Side-chain replacements in a minibinder against bacterioferritin

The target was bacterioferritin, a bacterial iron-storage protein. The site lay mainly on the helices near its C-terminal end, with a contribution from a lysine earlier in the chain. This account describes computed structures and predicted binding; nothing was measured in an assay.

Target sequence: MQGNKNVIDGLNTLLGYELAAMDQYFVHSQMYLDWGLHKLYERINHEFDDEKSHATKLIERMLFLGGKPDMETRVGYKVGNTVAEMLQSDLRVEYEVADKLRTVIAMCESEKDFVTRDMLMILLDDTEMDHAHWLEQQLGLIERLGLANYQQSQM

The starting binder had 64 residues and met the target with three helices: DDLENLSLSELAIRLIDAMEERGVSPASISATFSAIFAESASGDAESDEHRIRRVIRLIRALQQ

Modelled complex:
Amino acid sequence: MQGNKNVIDGLNTLLGYELAAMDQYFVHSQMYLDWGLHKLYERINHEFDDEKSHATKLIERMLFLGGKPDMETRVGYKVGNTVAEMLQSDLRVEYEVADKLRTVIAMCESEKDFVTRDMLMILLDDTEMDHAHWLEQQLGLIERLGLANYQQSQM
Amino acid sequence: DDLENLSLSELAIRLIDAMEERGVSPASISATFSAIFAESASGDAESDEHRIRRVIRLIRALQQ
Repeated sequence: MQGNKNVIDGLNTLLGYELAAMDQYFVHSQMYLDWGLHKLYERINHEFDDEKSHATKLIERMLFLGGKPDMETRVGYKVGNTVAEMLQSDLRVEYEVADKLRTVIAMCESEKDFVTRDMLMILLDDTEMDHAHWLEQQLGLIERLGLANYQQSQM
Repeated sequence: DDLENLSLSELAIRLIDAMEERGVSPASISATFSAIFAESASGDAESDEHRIRRVIRLIRALQQ
């Protein structure tokens, strides 16, 4: 199917963010594992799997529309030095992804690509209600219990 | 609500909220959770179920 160029460009923008999120979660999960923070490792490894699923949906839709996935444009993120820094960086990624999803959803609506719009609404719900919300809870617990208590809860 | 379906993180948030409503100091809240987490670390570190049950009991005690 020959899809709308603006929709395909939007899907590629989102793909760049999702692939960067995958890389960041993978690296962070391995750092938590090395530090003996097994609960964080398990949850962040699950976030990696979710980002892979999101990227899969973006690629599948893009290929159906006759687009080409862009692997050359990268979103760069810095690895943090502490659990708190790493969770804060992860939350910023989720907020950035949510903002980009909103932009592309609105464009899909204006282009009348309702199938793409509906698929992206599912990703937005996952990003906000699952990923970002969980990260907000963790950072809140660090603030209220202190980092040492929080890290012990995550072993 | 149905506390048994909540994660340890969600239960911890609820216990902290309940303790704050009763005027428990931040230092006392921190000491309570330090004791809960140290108990598991000393003998049964894999038992989230033990931590969860203890946090649920404390939430219910404060709701009386």

Every mutant was made from the best design so far and compared with it. Replacements always refer to the binder.

The first mutant, F37E, changed Phe37 in the binder's second helix, which lay against the target's Asn149, Gln152 and Ser153. When F37E was modeled, the complex was destabilized, and no reliable bound arrangement emerged. Glutamate probably could not stand in for the broad face of a ring, and its charge is costly to shield from water.

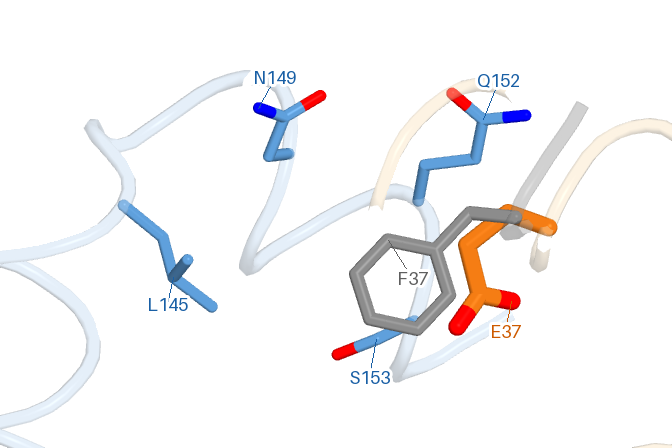
F37E beside target Leu145, Asn149, Gln152 and Ser153, with the old side chain gray, the new one orange and target residues blue. These views use one predicted model apiece and draw its polar contacts as dashes; a bond that most other predictions lack is treated as absent in the text.

E10R+E20K+D48S changed two positions in the first helix and one in the third. Glu10 grazed the target's Gln137, while Glu20 and Asp48 formed salt bridges with its Arg144 and Lys39, respectively. Relative to the starting design, this mutant seemed to strongly disfavor complex formation. It could not be placed with confidence. Removing both acidic partners and putting lysine near arginine may have contributed.

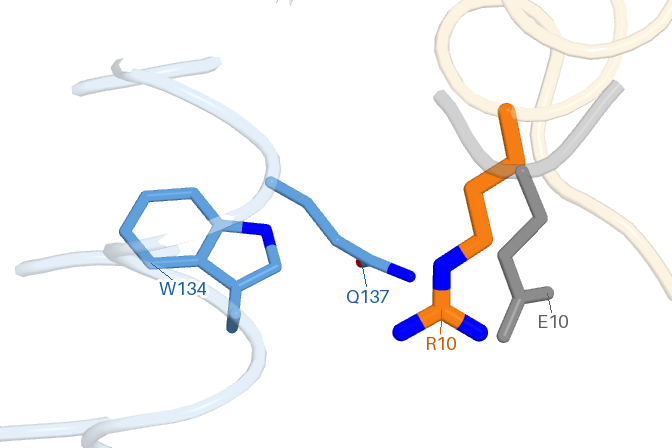
E10R laid onto the earlier pose, with target Trp134 and Gln137.

E20Y+D48W+R51N replaced the same two salt-bridging residues along with Arg51, which hydrogen-bonded to the backbone of target Ser153. For this mutant, predicted binding was much lower, with no dependable pose. Aromatic rings cannot supply the lost negative charges, although no single replacement could be blamed. The starting design remained the best so far.

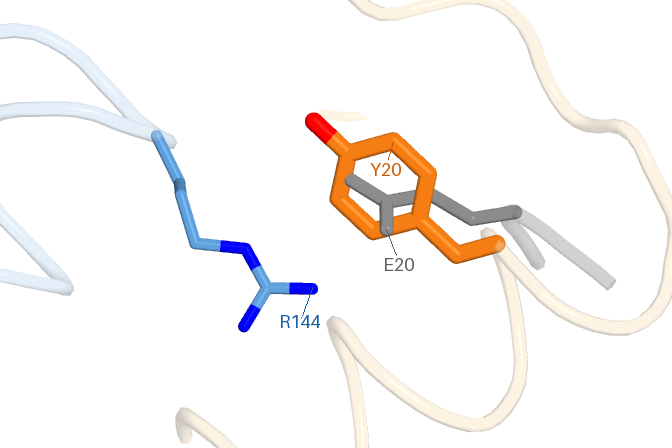
E20Y laid onto the earlier pose, with target Arg144.

A12L changed Ala12 in the first helix, which only just reached the target's Leu141. With A12L, the binder was expected to bind more tightly. Leucine now packed against Leu141, probably filling space that alanine's methyl group had left open and burying more nonpolar surface. A12L was carried forward.

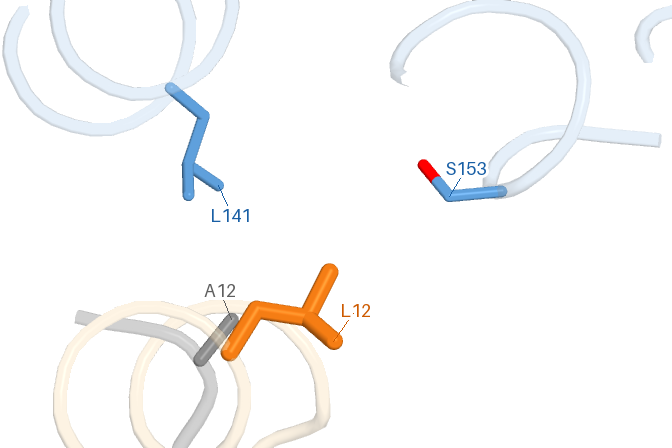
A12L with target Leu141 and Ser153.

S30R changed Ser30 in the second helix, which made hydrogen bonds with target Asn149, one through the backbone. On this prediction, S30R would make binding stronger. Arginine preserved the backbone bond, rested against the target's Leu145 and hydrogen-bonded to the backbone of its Glu143. The longer reach may have helped in this version of the interface, and S30R was kept.

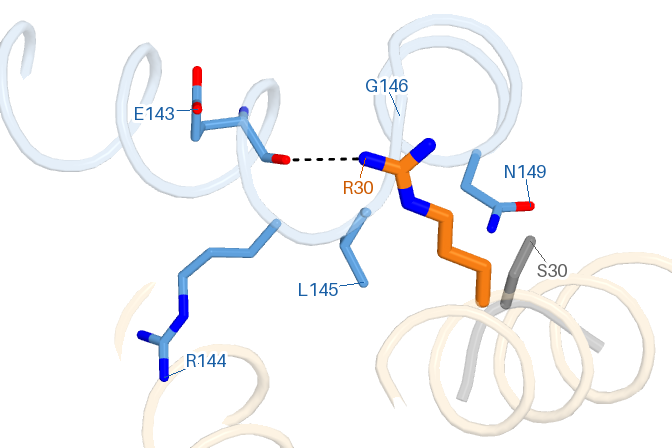
S30R with target Glu143, Arg144, Leu145, Gly146 and Asn149.

L8Y+S9N+F33W involved the first two helices. Leu8 touched the target's Lys39, Ser9 hydrogen-bonded to its Gln138, and Phe33 leaned on its Leu145. When this mutant was modeled, the complex was stabilized, and all three replacements were kept.

Tyr8 packed against target Lys39 and Ser153 and hydrogen-bonded to the latter's backbone. Asn9 touched target Trp134 and bonded to both Gln137 and Gln138. Trp33 covered target Leu145, Asn149 and Ser153, with a hydrogen bond to the Asn149 backbone. Each new side chain combined packing with hydrogen bonding, which plausibly suited this partly polar surface. Elsewhere, Leu12 gained contact with target Ser153, while Arg30 lost its bond to Glu143 and Phe37 its contact with Asn149.

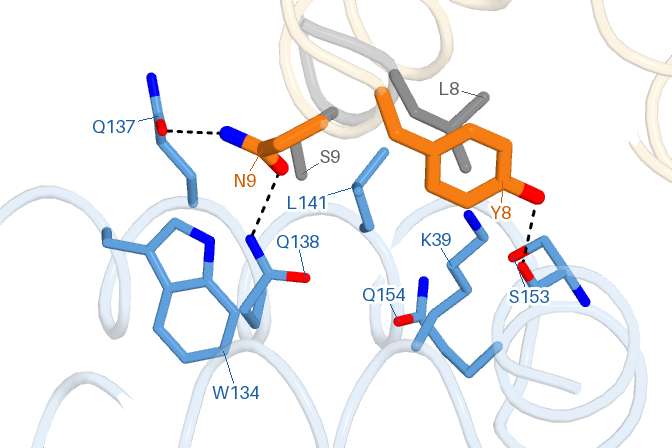
S9N and L8Y with target Lys39, Trp134, Gln137, Gln138, Leu141, Ser153 and Gln154.

W33F reversed one of those replacements, removing the tryptophan that spanned target Leu145, Asn149 and Ser153. Relative to the best design so far, it seemed to disfavor complex formation. Phenylalanine reached only Leu145, and neighboring contacts shifted, with Asn9 losing target Trp134 and Gln137. This reversion isolated a contribution from Trp33, probably through its larger ring system and its NH donor, which phenylalanine lacks.

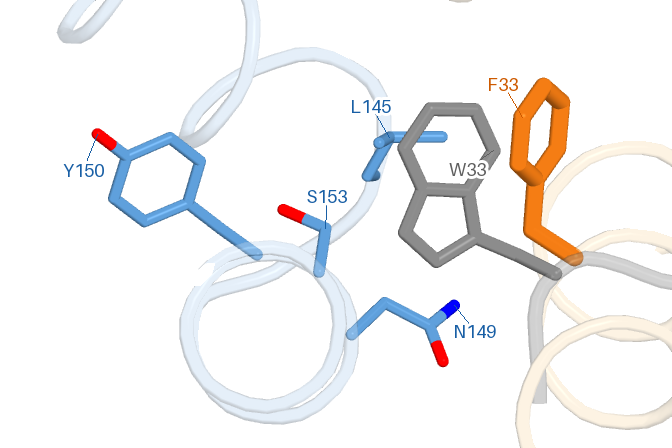
W33F with target Leu145, Asn149, Tyr150 and Ser153.

L12I changed Leu12, which by then rested on target Ser153. For L12I, predicted binding was about steady. Isoleucine packed on the target's Leu141 instead, suggesting that either branched hydrophobic side chain could fill this space. Leu12 was retained.

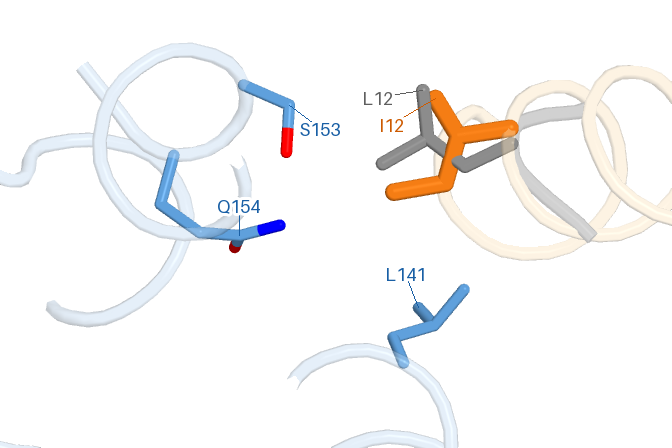
L12I with target Leu141, Ser153 and Gln154.

I16F+D17N+F37W changed Ile16, which sat against target Arg144 and Leu145, Asp17, which formed a salt bridge with Arg144, and Phe37, which covered target Gln152 and Ser153. With these replacements, the binder was expected to bind far less tightly. No credible pose was found. Crowding by two larger side chains and the loss of a charge pair were both possible causes.

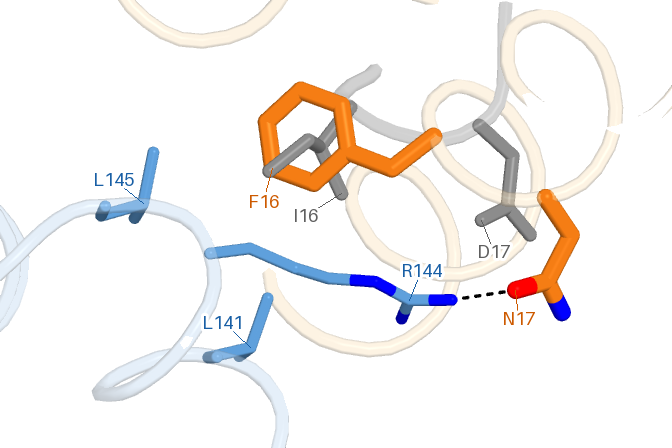
I16F and D17N with target Leu141, Arg144 and Leu145.

N9S+I16T+F37I altered Asn9, the partner of target Trp134, Gln137 and Gln138, together with Ile16 on target Arg144 and Leu145 and Phe37 on target Gln152 and Ser153. On this prediction, the combination would make binding much weaker. The binder's placement became uncertain. All three side chains had shrunk, which may have left too little surface in contact.

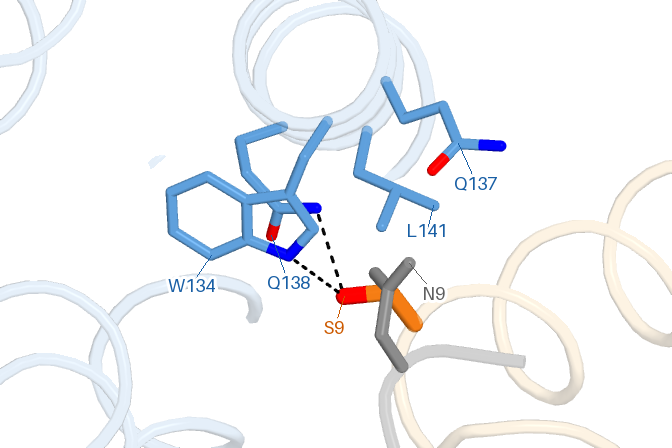
N9S with target Trp134, Gln137, Gln138 and Leu141.

R30S restored the original serine in place of Arg30, which lay against target Leu145. When R30S was modeled, the complex was essentially unaffected. Serine hydrogen-bonded to target Asn149, and the binder's Ser34 gained a bond to Gln152. These bonds may have compensated, or arginine's earlier advantage may have faded as the surrounding interface changed. Arg30 stayed.

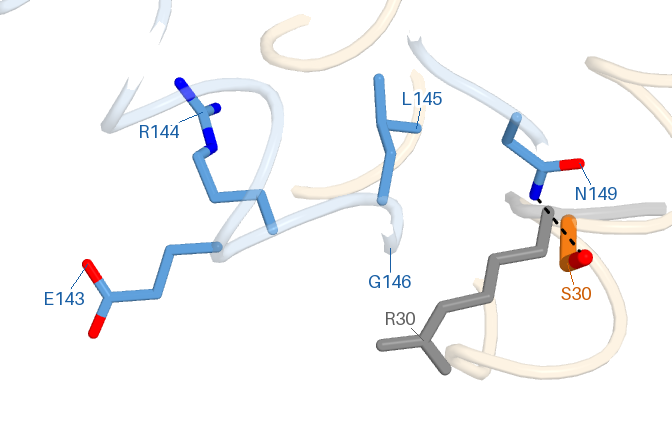
R30S with target Glu143, Arg144, Leu145, Gly146 and Asn149.

F37N replaced the ring covering target Gln152 and Ser153 with a small amide. Relative to the best design so far, F37N seemed to strongly disfavor complex formation. Asparagine touched only Gln152, while Asn9 lost target Trp134 and Leu12 lost Ser153. The ring apparently helped seat the binder as a whole, even though the target residues it covered were polar.

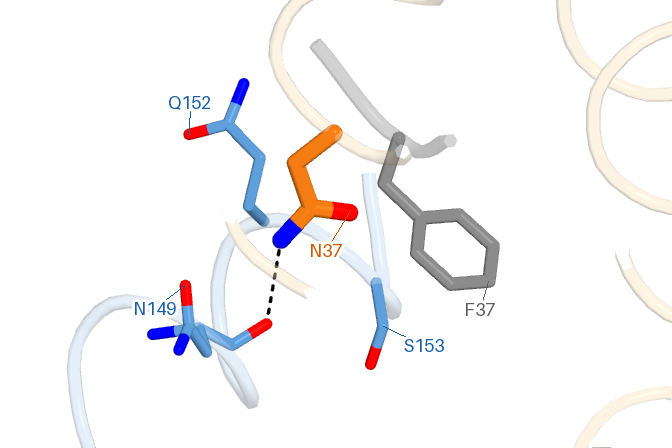
F37N with target Asn149, Gln152 and Ser153.

F37E was then tried in this newer background, again removing the ring from target Gln152 and Ser153. For F37E, predicted binding was much lower. Glutamate touched only Gln152, and Asn9 and Leu12 lost the same contacts as with F37N. Regaining contacts from Leu12 to target Leu141 and from Arg30 to Glu143 did not compensate. Since neutral asparagine also fared badly, the missing ring was a likelier explanation than charge alone.

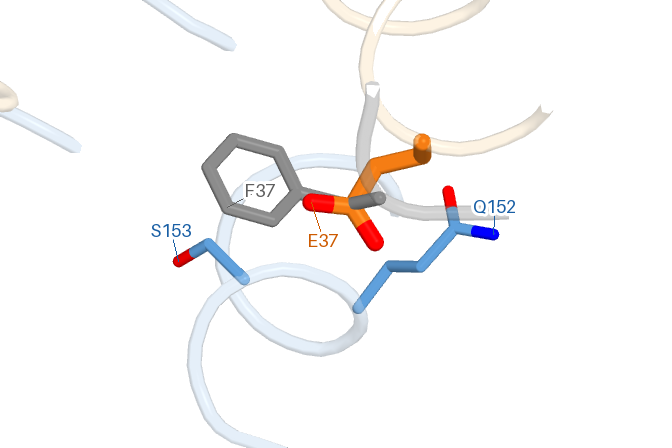
F37E with target Gln152 and Ser153.

N9D+I16E+R51K changed Asn9, which met target Trp134, Gln137 and Gln138, Ile16, which met Arg144 and Leu145, and Arg51, now close to the like-charged target Lys39. With this mutant, the binder was expected to bind far less tightly, and no trustworthy pose remained. Aspartate lacks asparagine's side-chain donor, and glutamate is a poor partner for leucine, but their effects could not be separated. The best design was unchanged.

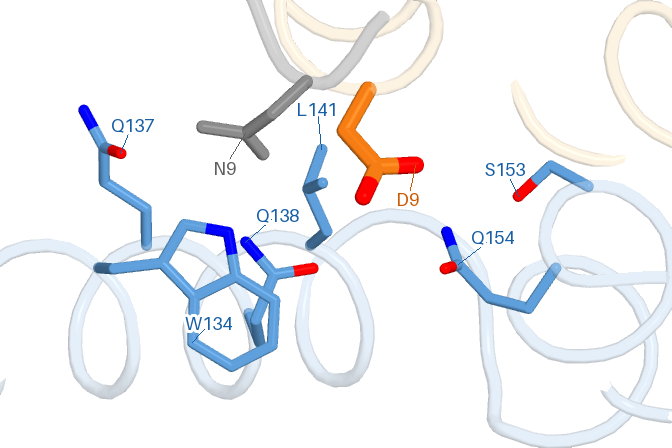
N9D laid onto the earlier pose, with target Trp134, Gln137, Gln138, Leu141, Ser153 and Gln154.

L12F+R30P+D48R touched all three helices, replacing Leu12 on target Ser153, Arg30 on target Leu145, and Asp48 in its salt bridge with target Lys39. On this prediction, binding would be much weaker. The model gave no convincing complex. Phenylalanine may have been too bulky, proline can disrupt a helix, and arginine would turn attraction to Lys39 into repulsion.

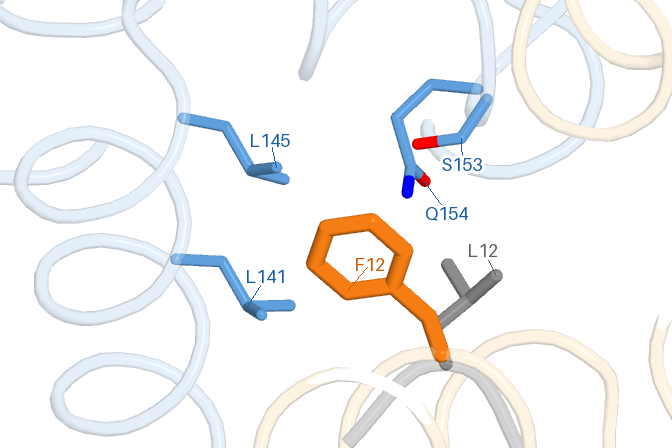
L12F laid onto the earlier pose, with target Leu141, Leu145, Ser153 and Gln154.

R30Q exchanged the arginine resting on target Leu145 for a neutral amide. When R30Q was modeled, the complex was about as stable as before. Glutamine kept that packing and had a backbone hydrogen bond with target Asn149. Together with R30S, this suggested that the position did not need a positive charge. Arg30 was again retained.

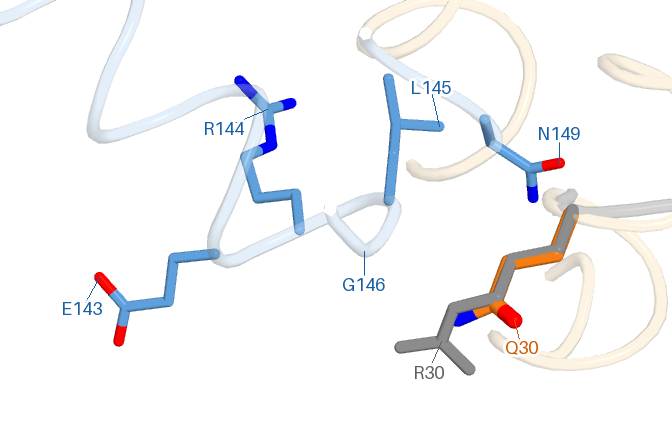
R30Q with target Glu143, Arg144, Leu145, Gly146 and Asn149.

I13V shortened Ile13 in the first helix, which packed against target Gln137 and Leu141. Relative to the best design so far, it seemed to leave complex formation largely unaffected. Valine only brushed those residues, so close packing here apparently added little. Ile13 stayed.

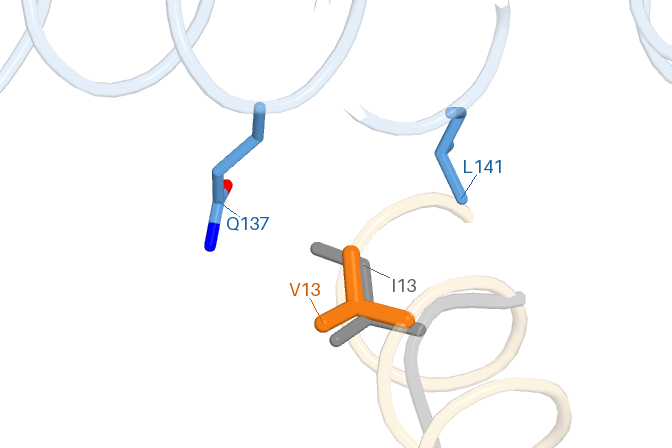
I13V with target Gln137 and Leu141.

I16F, on its own, changed the isoleucine lying against target Arg144 and Leu145. For I16F, predicted binding was much lower, and the binder had no well-defined placement. A rigid ring probably did not fit where isoleucine did. This replacement alone could have accounted for the result of I16F+D17N+F37W, leaving the effects of the other two unknown.

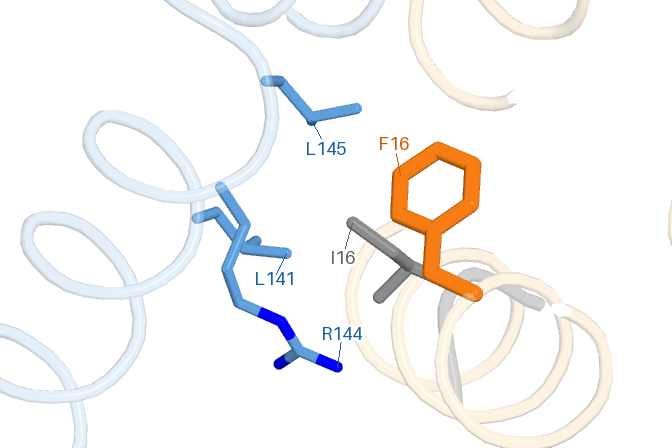
I16F laid onto the earlier pose, with target Leu141, Arg144 and Leu145.

N9I+D17S+S34D changed Asn9, with its contacts to target Trp134, Gln137 and Gln138, Asp17, paired with target Arg144, and Ser34, which skimmed target Asn149 and Gln152. With this combination, the binder was expected to bind far less tightly, and its pose was unresolved. Losing the amide's hydrogen bonds and a salt bridge together was a plausible cause, though neither was isolated.

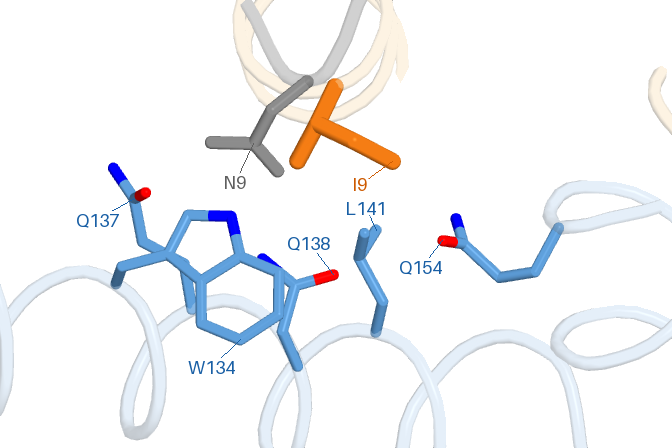
N9I with target Trp134, Gln137, Gln138, Leu141 and Gln154.

The best design overall carried L8Y+S9N+A12L+S30R+F33W. It was predicted to bind far better than the starting design, with a confidently modeled interface.

Final sequence: DDLENLSYNELLIRLIDAMEERGVSPASIRATWSAIFAESASGDAESDEHRIRRVIRLIRALQQ

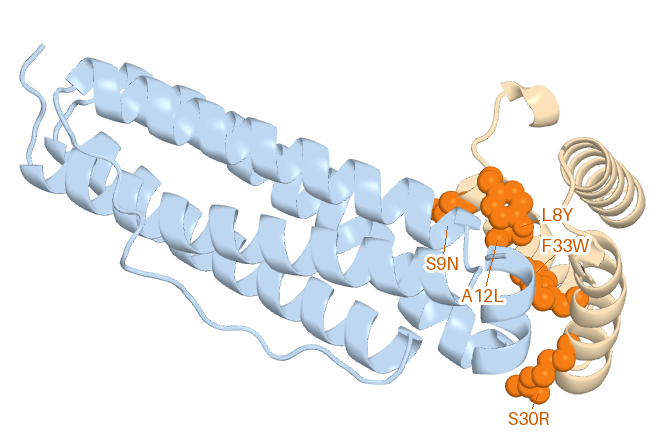
The whole final complex, with the target pale blue, the binder pale orange and side chains that differ from the start shown as orange spheres.

For this target, the predictions favored a binder that covered the patch around Leu141 and Leu145 with well-fitted hydrophobic side chains and extended aromatic rings over Asn149, Gln152 and Ser153. The clearest preferences on the binder were leucine or isoleucine at 12, isoleucine over phenylalanine at 16, tryptophan at 33 and phenylalanine at 37. Tyr8 and Asn9 added hydrogen bonds, though their individual value was not established. Acidic residues at 17, 20 and 48 complemented the target's Arg144 and Lys39, and every mutant that removed one fared much worse, always alongside other replacements.

Position 13 tolerated valine, and position 30 accepted arginine, glutamine or serine in the final background. The predictions argued against a bulky ring at 16, a smaller ring at 33 and a polar or charged side chain at 37. More tentatively, they disfavored polar residues at 16 and positive charges facing the target's Arg144 or Lys39 in place of acidic ones.